A tyrosine on a β-strand, surrounded by aliphatic and charged side chains, marked the site studied on the bacterial penicillin-binding protein activator LpoB. The binder was a helical miniprotein of 71 residues. All structures and effects on binding were computed, not measured, and may be mistaken.

Target sequence: MNTRRLLLSALVAVSLAGCGGPRAFTRGTYEDPNTIEMLGDRFNENDLQLIAKKMAESLASSPRFVQAAPQGQPLPIVLVGKLRNSTSEHIDMRSLADKIQTALAQTGRFALVDQAARQDIAEEYEYQQSGYVNPNAAKAPGQQASVDFLMTGDLASIIQEVGRDKLVYYKMTAKLNDVRTGTIAWTDEKQIRKKFEKQGVSW

Starting binder sequence: ETYEEKAEEMAAWLTQMMEQDEDYREFVLENAEDPEEMYAEFYADDPEFAALLIEAFREVVEYFEEEEAQQ

This is the structural model for those sequences.
Amino acid sequence: MNTRRLLLSALVAVSLAGCGGPRAFTRGTYEDPNTIEMLGDRFNENDLQLIAKKMAESLASSPRFVQAAPQGQPLPIVLVGKLRNSTSEHIDMRSLADKIQTALAQTGRFALVDQAARQDIAEEYEYQQSGYVNPNAAKAPGQQASVDFLMTGDLASIIQEVGRDKLVYYKMTAKLNDVRTGTIAWTDEKQIRKKFEKQGVSW
Amino acid sequence: ETYEEKAEEMAAWLTQMMEQDEDYREFVLENAEDPEEMYAEFYADDPEFAALLIEAFREVVEYFEEEEAQQ
């Protein structure tokens, strides 16, 4: 081991003691110009809207979708499917999916599946990909053909503690799957970076 | 606590998390440039501290990359 690695290793035992009391995040943020973002250490409603907007804009401006549909052609039909939560947080991934759908609709480049029907279509697509088909429950060919593309995605995070700071890096990865061909029509990654300051018991 | 101690505590925490969770480790290694940019951004007013954090983070990444190379 070099001298620097020995020094880094020698301090490992201190950081796990859990320095925060019941008031770890209560007051210090009002003194920092960035304090509004410092008040919450959770992925919040503003973060949901921000990442949904970033993702929808990326898709709508991508080479395959930046142009309006050909004259006389309907808009491509998109279903935003289940988004995986790979973070350690309880995040309302259905709300994120709904915000992405709303942002995509607002671009005018996509037709979105009715929200009430979305769950049924996603379940049927996943069932067919499982390799199990119940002949007695089988739908007629083409019943799921109202969807052109299925969006899937994952939200992950890196959490770090630096002295009294908590740093959180979020990345959403998304793919748009062509339902007819099984190919990826678009993929992208969007990130959010946050810093939170821990506070001891103080006034 | 010194800047060096804070950087070492960060590295120790990150190392522990990466040892405990292979998916987390792979995510960090695949995205190693992003935490470095984050340190430079959040600690721009304190470039000495930002440099220490970046160096400590790189040492953690190199440690795990060397472990994978030996497998």

The binder's second helix lay across the target strands bearing Ile158, Leu167, Tyr169 and Arg193, while its first and third helices met target Val162. Each variant was compared with the incumbent, the best design up to that point, which was initially the starting binder.

The replacement p.Tyr43His caused a large predicted loss. Tyr43, in binder helix 2, had hydrogen-bonded to target Asp165, and the variant could not be placed reliably. Histidine can also donate a hydrogen bond, but may have been too short to reach.

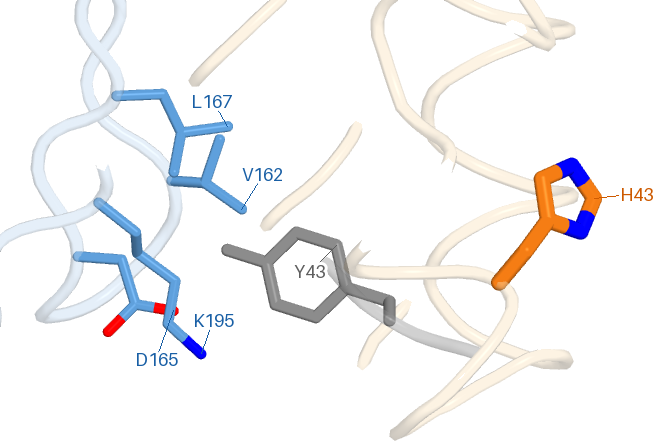
The p.Tyr43His variant overlaid on the earlier pose near target Asp165 and Leu167, with the old side chain gray, the new one orange and target residues blue. Dashes in these pictures mark polar contacts in a single prediction; the description keeps to bonds found in a majority of the models.

With p.Phe42Arg and p.Glu55Gln, computed binding fell sharply. No dependable pose emerged. Binder Phe42 had rested against target Leu167, Arg193, Lys194 and Lys195, whereas Glu55, in helix 3, only grazed target Arg4. Adding positive charge to that basic patch was the likelier cause, although the replacements were not separated.

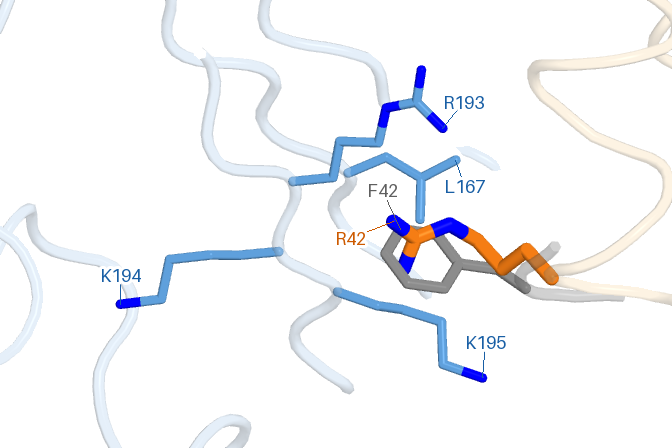
The p.Phe42Arg replacement overlaid on the earlier pose beside target Leu167, Arg193, Lys194 and Lys195.

The variant carrying p.Tyr39Asn and p.Glu59Tyr ranked far worse. Binder Tyr39 had hydrogen-bonded to target Gln160 and lain against it and Leu167; Glu59 had merely brushed target Arg4 and Leu8. Asparagine probably lacked the ring's reach and surface, but with two changes and an uncertain pose this remained an inference.

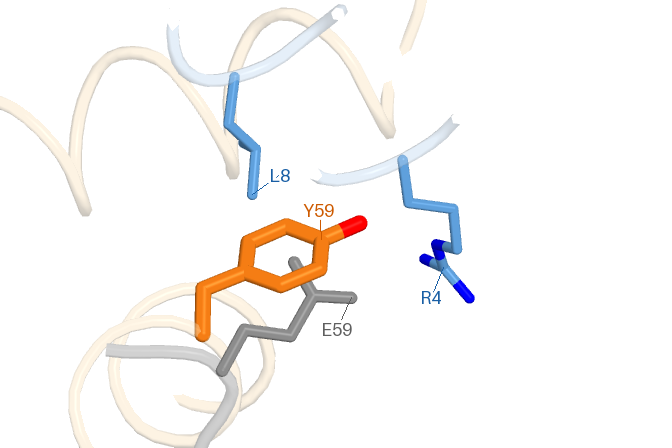
The p.Glu59Tyr replacement overlaid on the earlier pose near target Arg4 and Leu8.

Combining p.Trp13Phe with p.Phe27Leu gave a much poorer predicted binder. Its placement was unresolved. Trp13, in binder helix 1, had skimmed target Ile159 to Glu161, while Phe27, in helix 2, had covered target Ala156, Ser157, Ile158, Tyr169 and Lys171. Either smaller side chain could have been responsible.

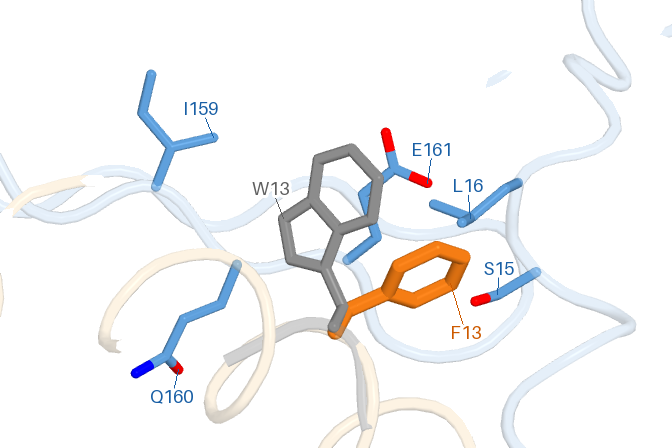
The p.Trp13Phe replacement overlaid on the earlier pose near target Ile159, Gln160 and Glu161.

After p.Ala12Arg and p.Tyr43Asp, the modelled interaction became much weaker. Binder Ala12 had made no persistent contact, but aspartate at position 43 put a short acid where tyrosine had bonded to target Asp165. No trustworthy pose was found. As with histidine, lost reach was a plausible cause, perhaps compounded here by repulsion.

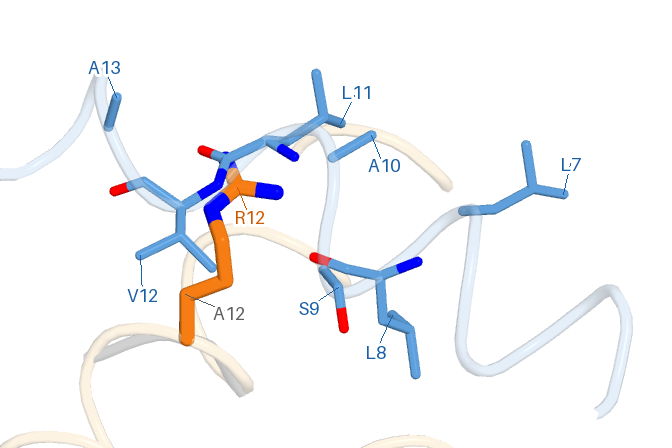
The p.Ala12Arg replacement overlaid on the earlier pose near target Leu7 to Ala13.

The pair p.Met10Phe and p.Trp13Lys produced a predicted gain. In binder helix 1, Met10 had touched target Val162, and the broader Phe10 reached Gln160 as well. Lys13 replaced tryptophan's glancing contact with packing and a salt bridge to target Glu161. Either could have helped, and both were carried forward in the new incumbent.

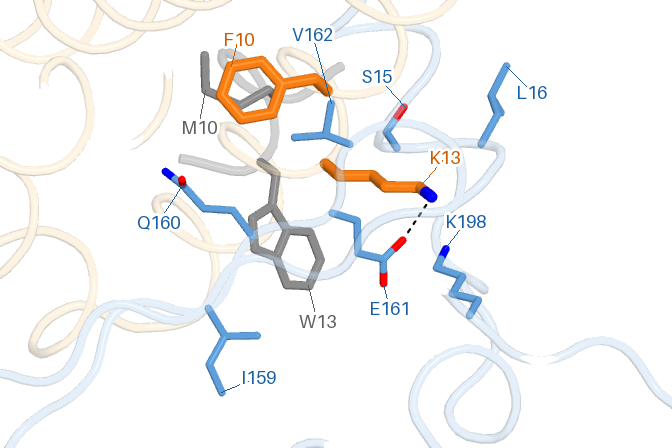
The p.Met10Phe and p.Trp13Lys replacements beside target Gln160, Glu161 and Val162.

With p.Lys13Phe, computed binding dropped steeply. The change removed the charge that paired with target Glu161 and left the pose uncertain. This suggested that lysine suited the position, although the uncharged tryptophan had been tolerated in the starting binder, so charge was probably not the whole explanation.

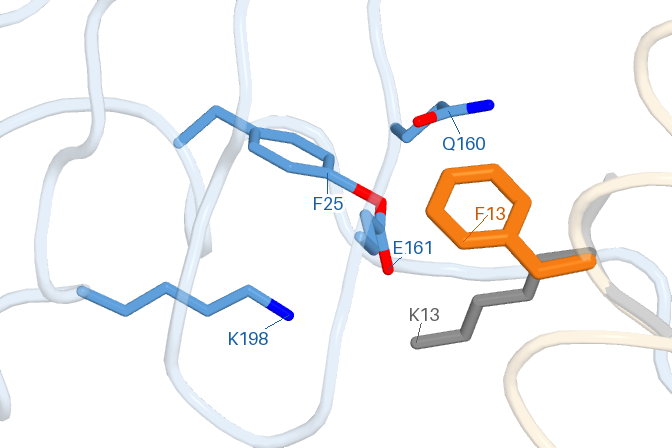
The p.Lys13Phe variant overlaid on the earlier pose near target Gln160, Glu161 and Lys198.

The variant with p.Lys6Ile and p.Glu9Gly ranked about level with the incumbent. Binder Lys6 no longer had a stable contact in the incumbent, whereas Ile6 settled against target Val162 in a shifted pose. Position 9 had no lasting contact either way. Glycine's low helix propensity may have offset the added packing, and neither replacement was kept.

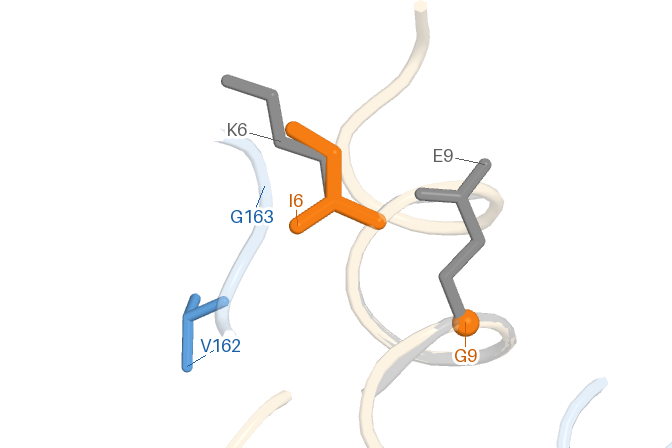
The p.Lys6Ile and p.Glu9Gly replacements near target Val162 and Gly163, with the old binder overlaid on the new pose.

Introducing p.Phe27Ile led to a large predicted loss. The binder's ring had spanned target Ala156 to Ile158, Tyr169 and Lys171, and without it no reliable pose was obtained. Isoleucine is also hydrophobic, so the flat, broad shape of phenylalanine seemed to matter, consistent with the earlier leucine-containing variant.

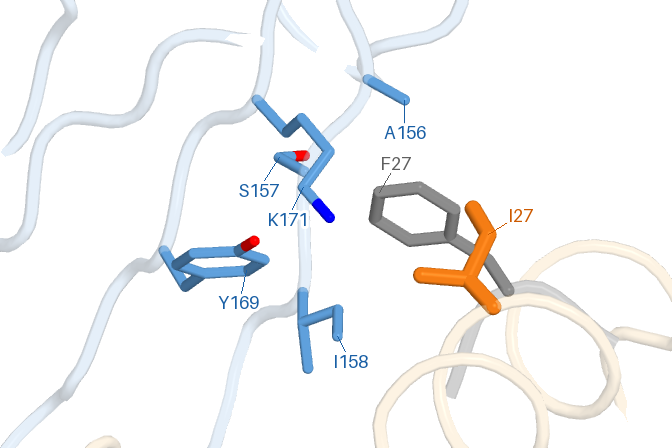
The p.Phe27Ile variant overlaid on the earlier pose against target Ala156, Ser157, Ile158, Tyr169 and Lys171.

The replacements p.Met38Glu and p.Glu59Gln together ranked much worse. Binder Met38 had nestled among target Leu167, Tyr169 and Arg193, and Glu59 had touched target Leu7. The variant's placement was uncertain. Burying a carboxylate there was probably costly despite the nearby arginine, though the milder change at position 59 could have contributed.

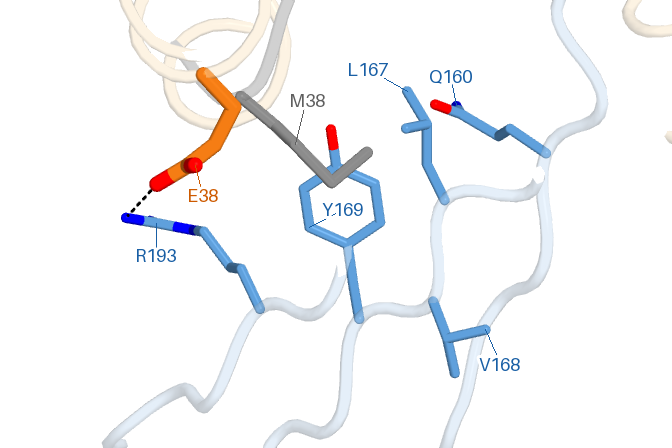
The p.Met38Glu replacement near target Leu167, Tyr169 and Arg193.

With p.Asn31His, the modelled interaction became weaker. Asn31, in binder helix 2, had hydrogen-bonded to target Lys171, which histidine scarcely reached. The pose moved, and binder Asp34 lost its hydrogen bond and packing with target Tyr169 and its salt bridge to Lys171. The bulkier ring apparently disturbed this polar network.

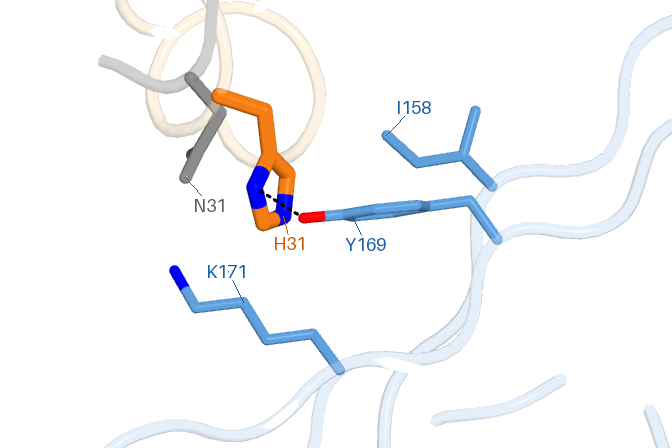
The p.Asn31His replacement near target Ile158, Tyr169 and Lys171.

The combination of p.Lys6Ile and p.Met17Gln gave a better predicted binder. Ile6 supplied nonpolar contact with target Val162 and Gly163. Binder Met17 had only skirted target Ile159, whereas the amide of Gln17 hydrogen-bonded to its backbone. As the pose adjusted, binder Tyr24 lost its own bond to that backbone, and binder Asp34 gained one to target Gln191. Neither replacement was tested alone, and both entered the incumbent.

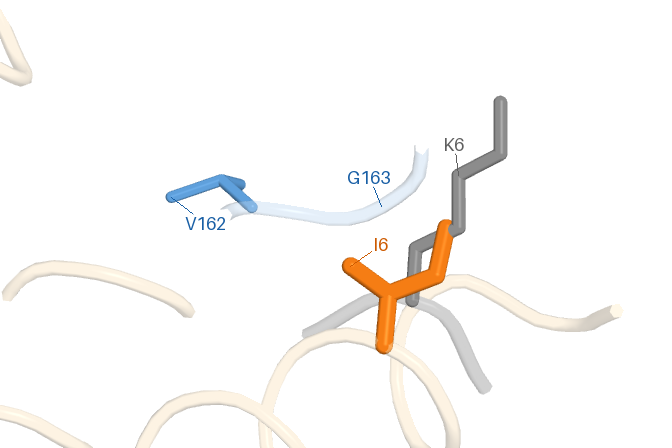
The p.Lys6Ile replacement beside target Val162 and Gly163.

After p.Leu14Gly, computed binding went up. Leu14, in binder helix 1, had been in marginal contact with target Gln160, and glycine made no consistent contact. The contacts did not explain the gain, particularly as glycine usually destabilizes helices. This variant became the incumbent.

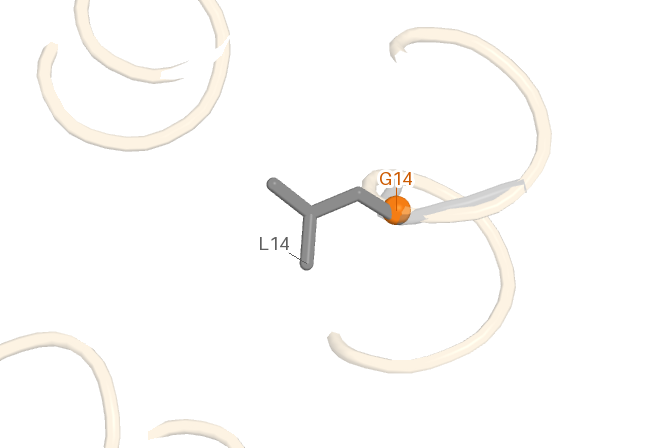
The p.Leu14Gly replacement, with the old binder overlaid on the new pose and no target residue close enough to draw.

The pair p.Glu8Tyr and p.Glu66Asp left predicted binding essentially unchanged. Binder position 8 had no persistent contact before or after. In helix 3, Glu66 had lain against target Arg4 and formed a salt bridge, and the shorter aspartate lost both interactions. The pose shifted and binder Asp34 gained a salt bridge to target Arg193, possibly compensating. The incumbent was retained.

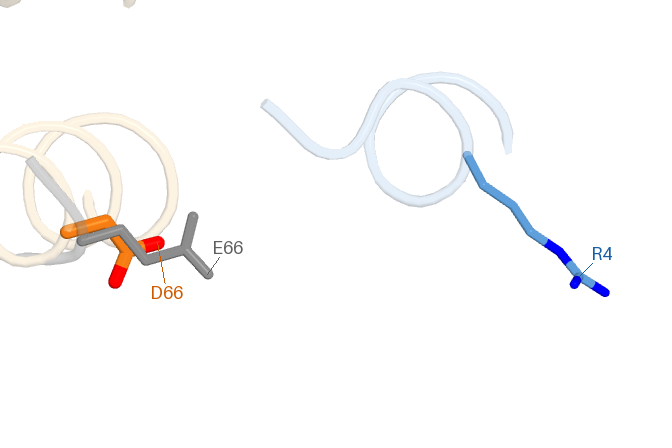
The p.Glu66Asp replacement near target Arg4.

The p.Phe27Lys variant ranked worse. In a displaced pose, lysine kept contact with target Ala156 and hydrogen-bonded to the backbone of target Ser86, but gave up Ser157, Ile158, Tyr169 and Lys171. The new bond apparently could not replace the ring's packing. The loss was smaller than with isoleucine, although the incumbent had changed in between.

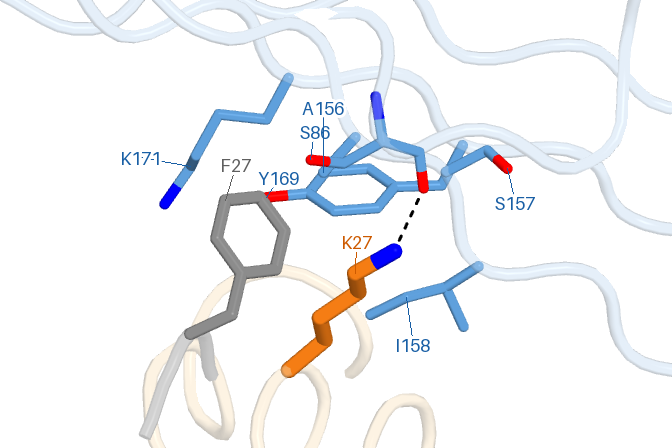
The p.Phe27Lys replacement near target Ser86, Ala156, Ile158, Tyr169 and Lys171.

The best design overall carried p.Lys6Ile, p.Met10Phe, p.Trp13Lys, p.Leu14Gly and p.Met17Gln, all in helix 1. It ranked far better than the starting binder, and its interface was predicted with confidence.

Final binder sequence: ETYEEIAEEFAAKGTQQMEQDEDYREFVLENAEDPEEMYAEFYADDPEFAALLIEAFREVVEYFEEEEAQQ

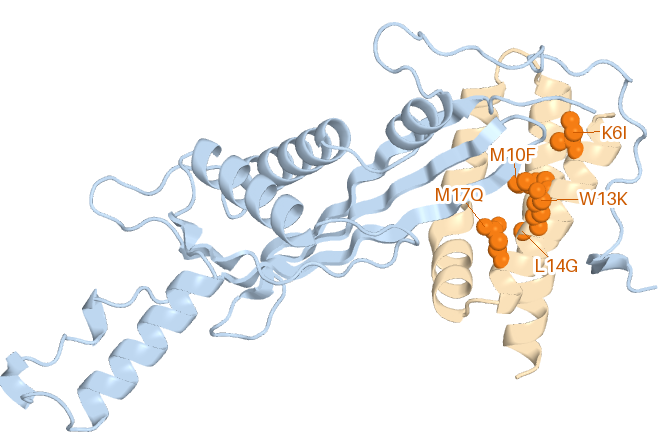
The final complex, with the target pale blue, the binder pale orange and side chains differing from the start as orange spheres.

The predictions favored preserving binder helix 2 as the core of the interface. The clearest preferences were for a flat aromatic at position 27 over target Ile158 and Tyr169, a compact amide at 31 beside target Lys171, and tyrosine at 43 reaching target Asp165. Paired replacements suggested, less firmly, keeping nonpolar Met38 and Phe42 and the hydrogen-bonding ring of Tyr39 around target Leu167. Binder Asp34, Glu37 and Glu41 complemented target Lys171 and Arg193 but were never varied.

In helix 1, the models favored hydrophobic side chains at 6 and 10 against target Val162, lysine at 13 opposite target Glu161, and glutamine at 17 for the target Ile159 backbone, although these arrived in pairs. Glycine at 14 was favored for no evident reason. The predictions argued against aliphatic or basic residues at 27, histidine at 31, phenylalanine at 13, shorter side chains at 43 and, more tentatively, an acid at 38, asparagine at 39 or a base at 42.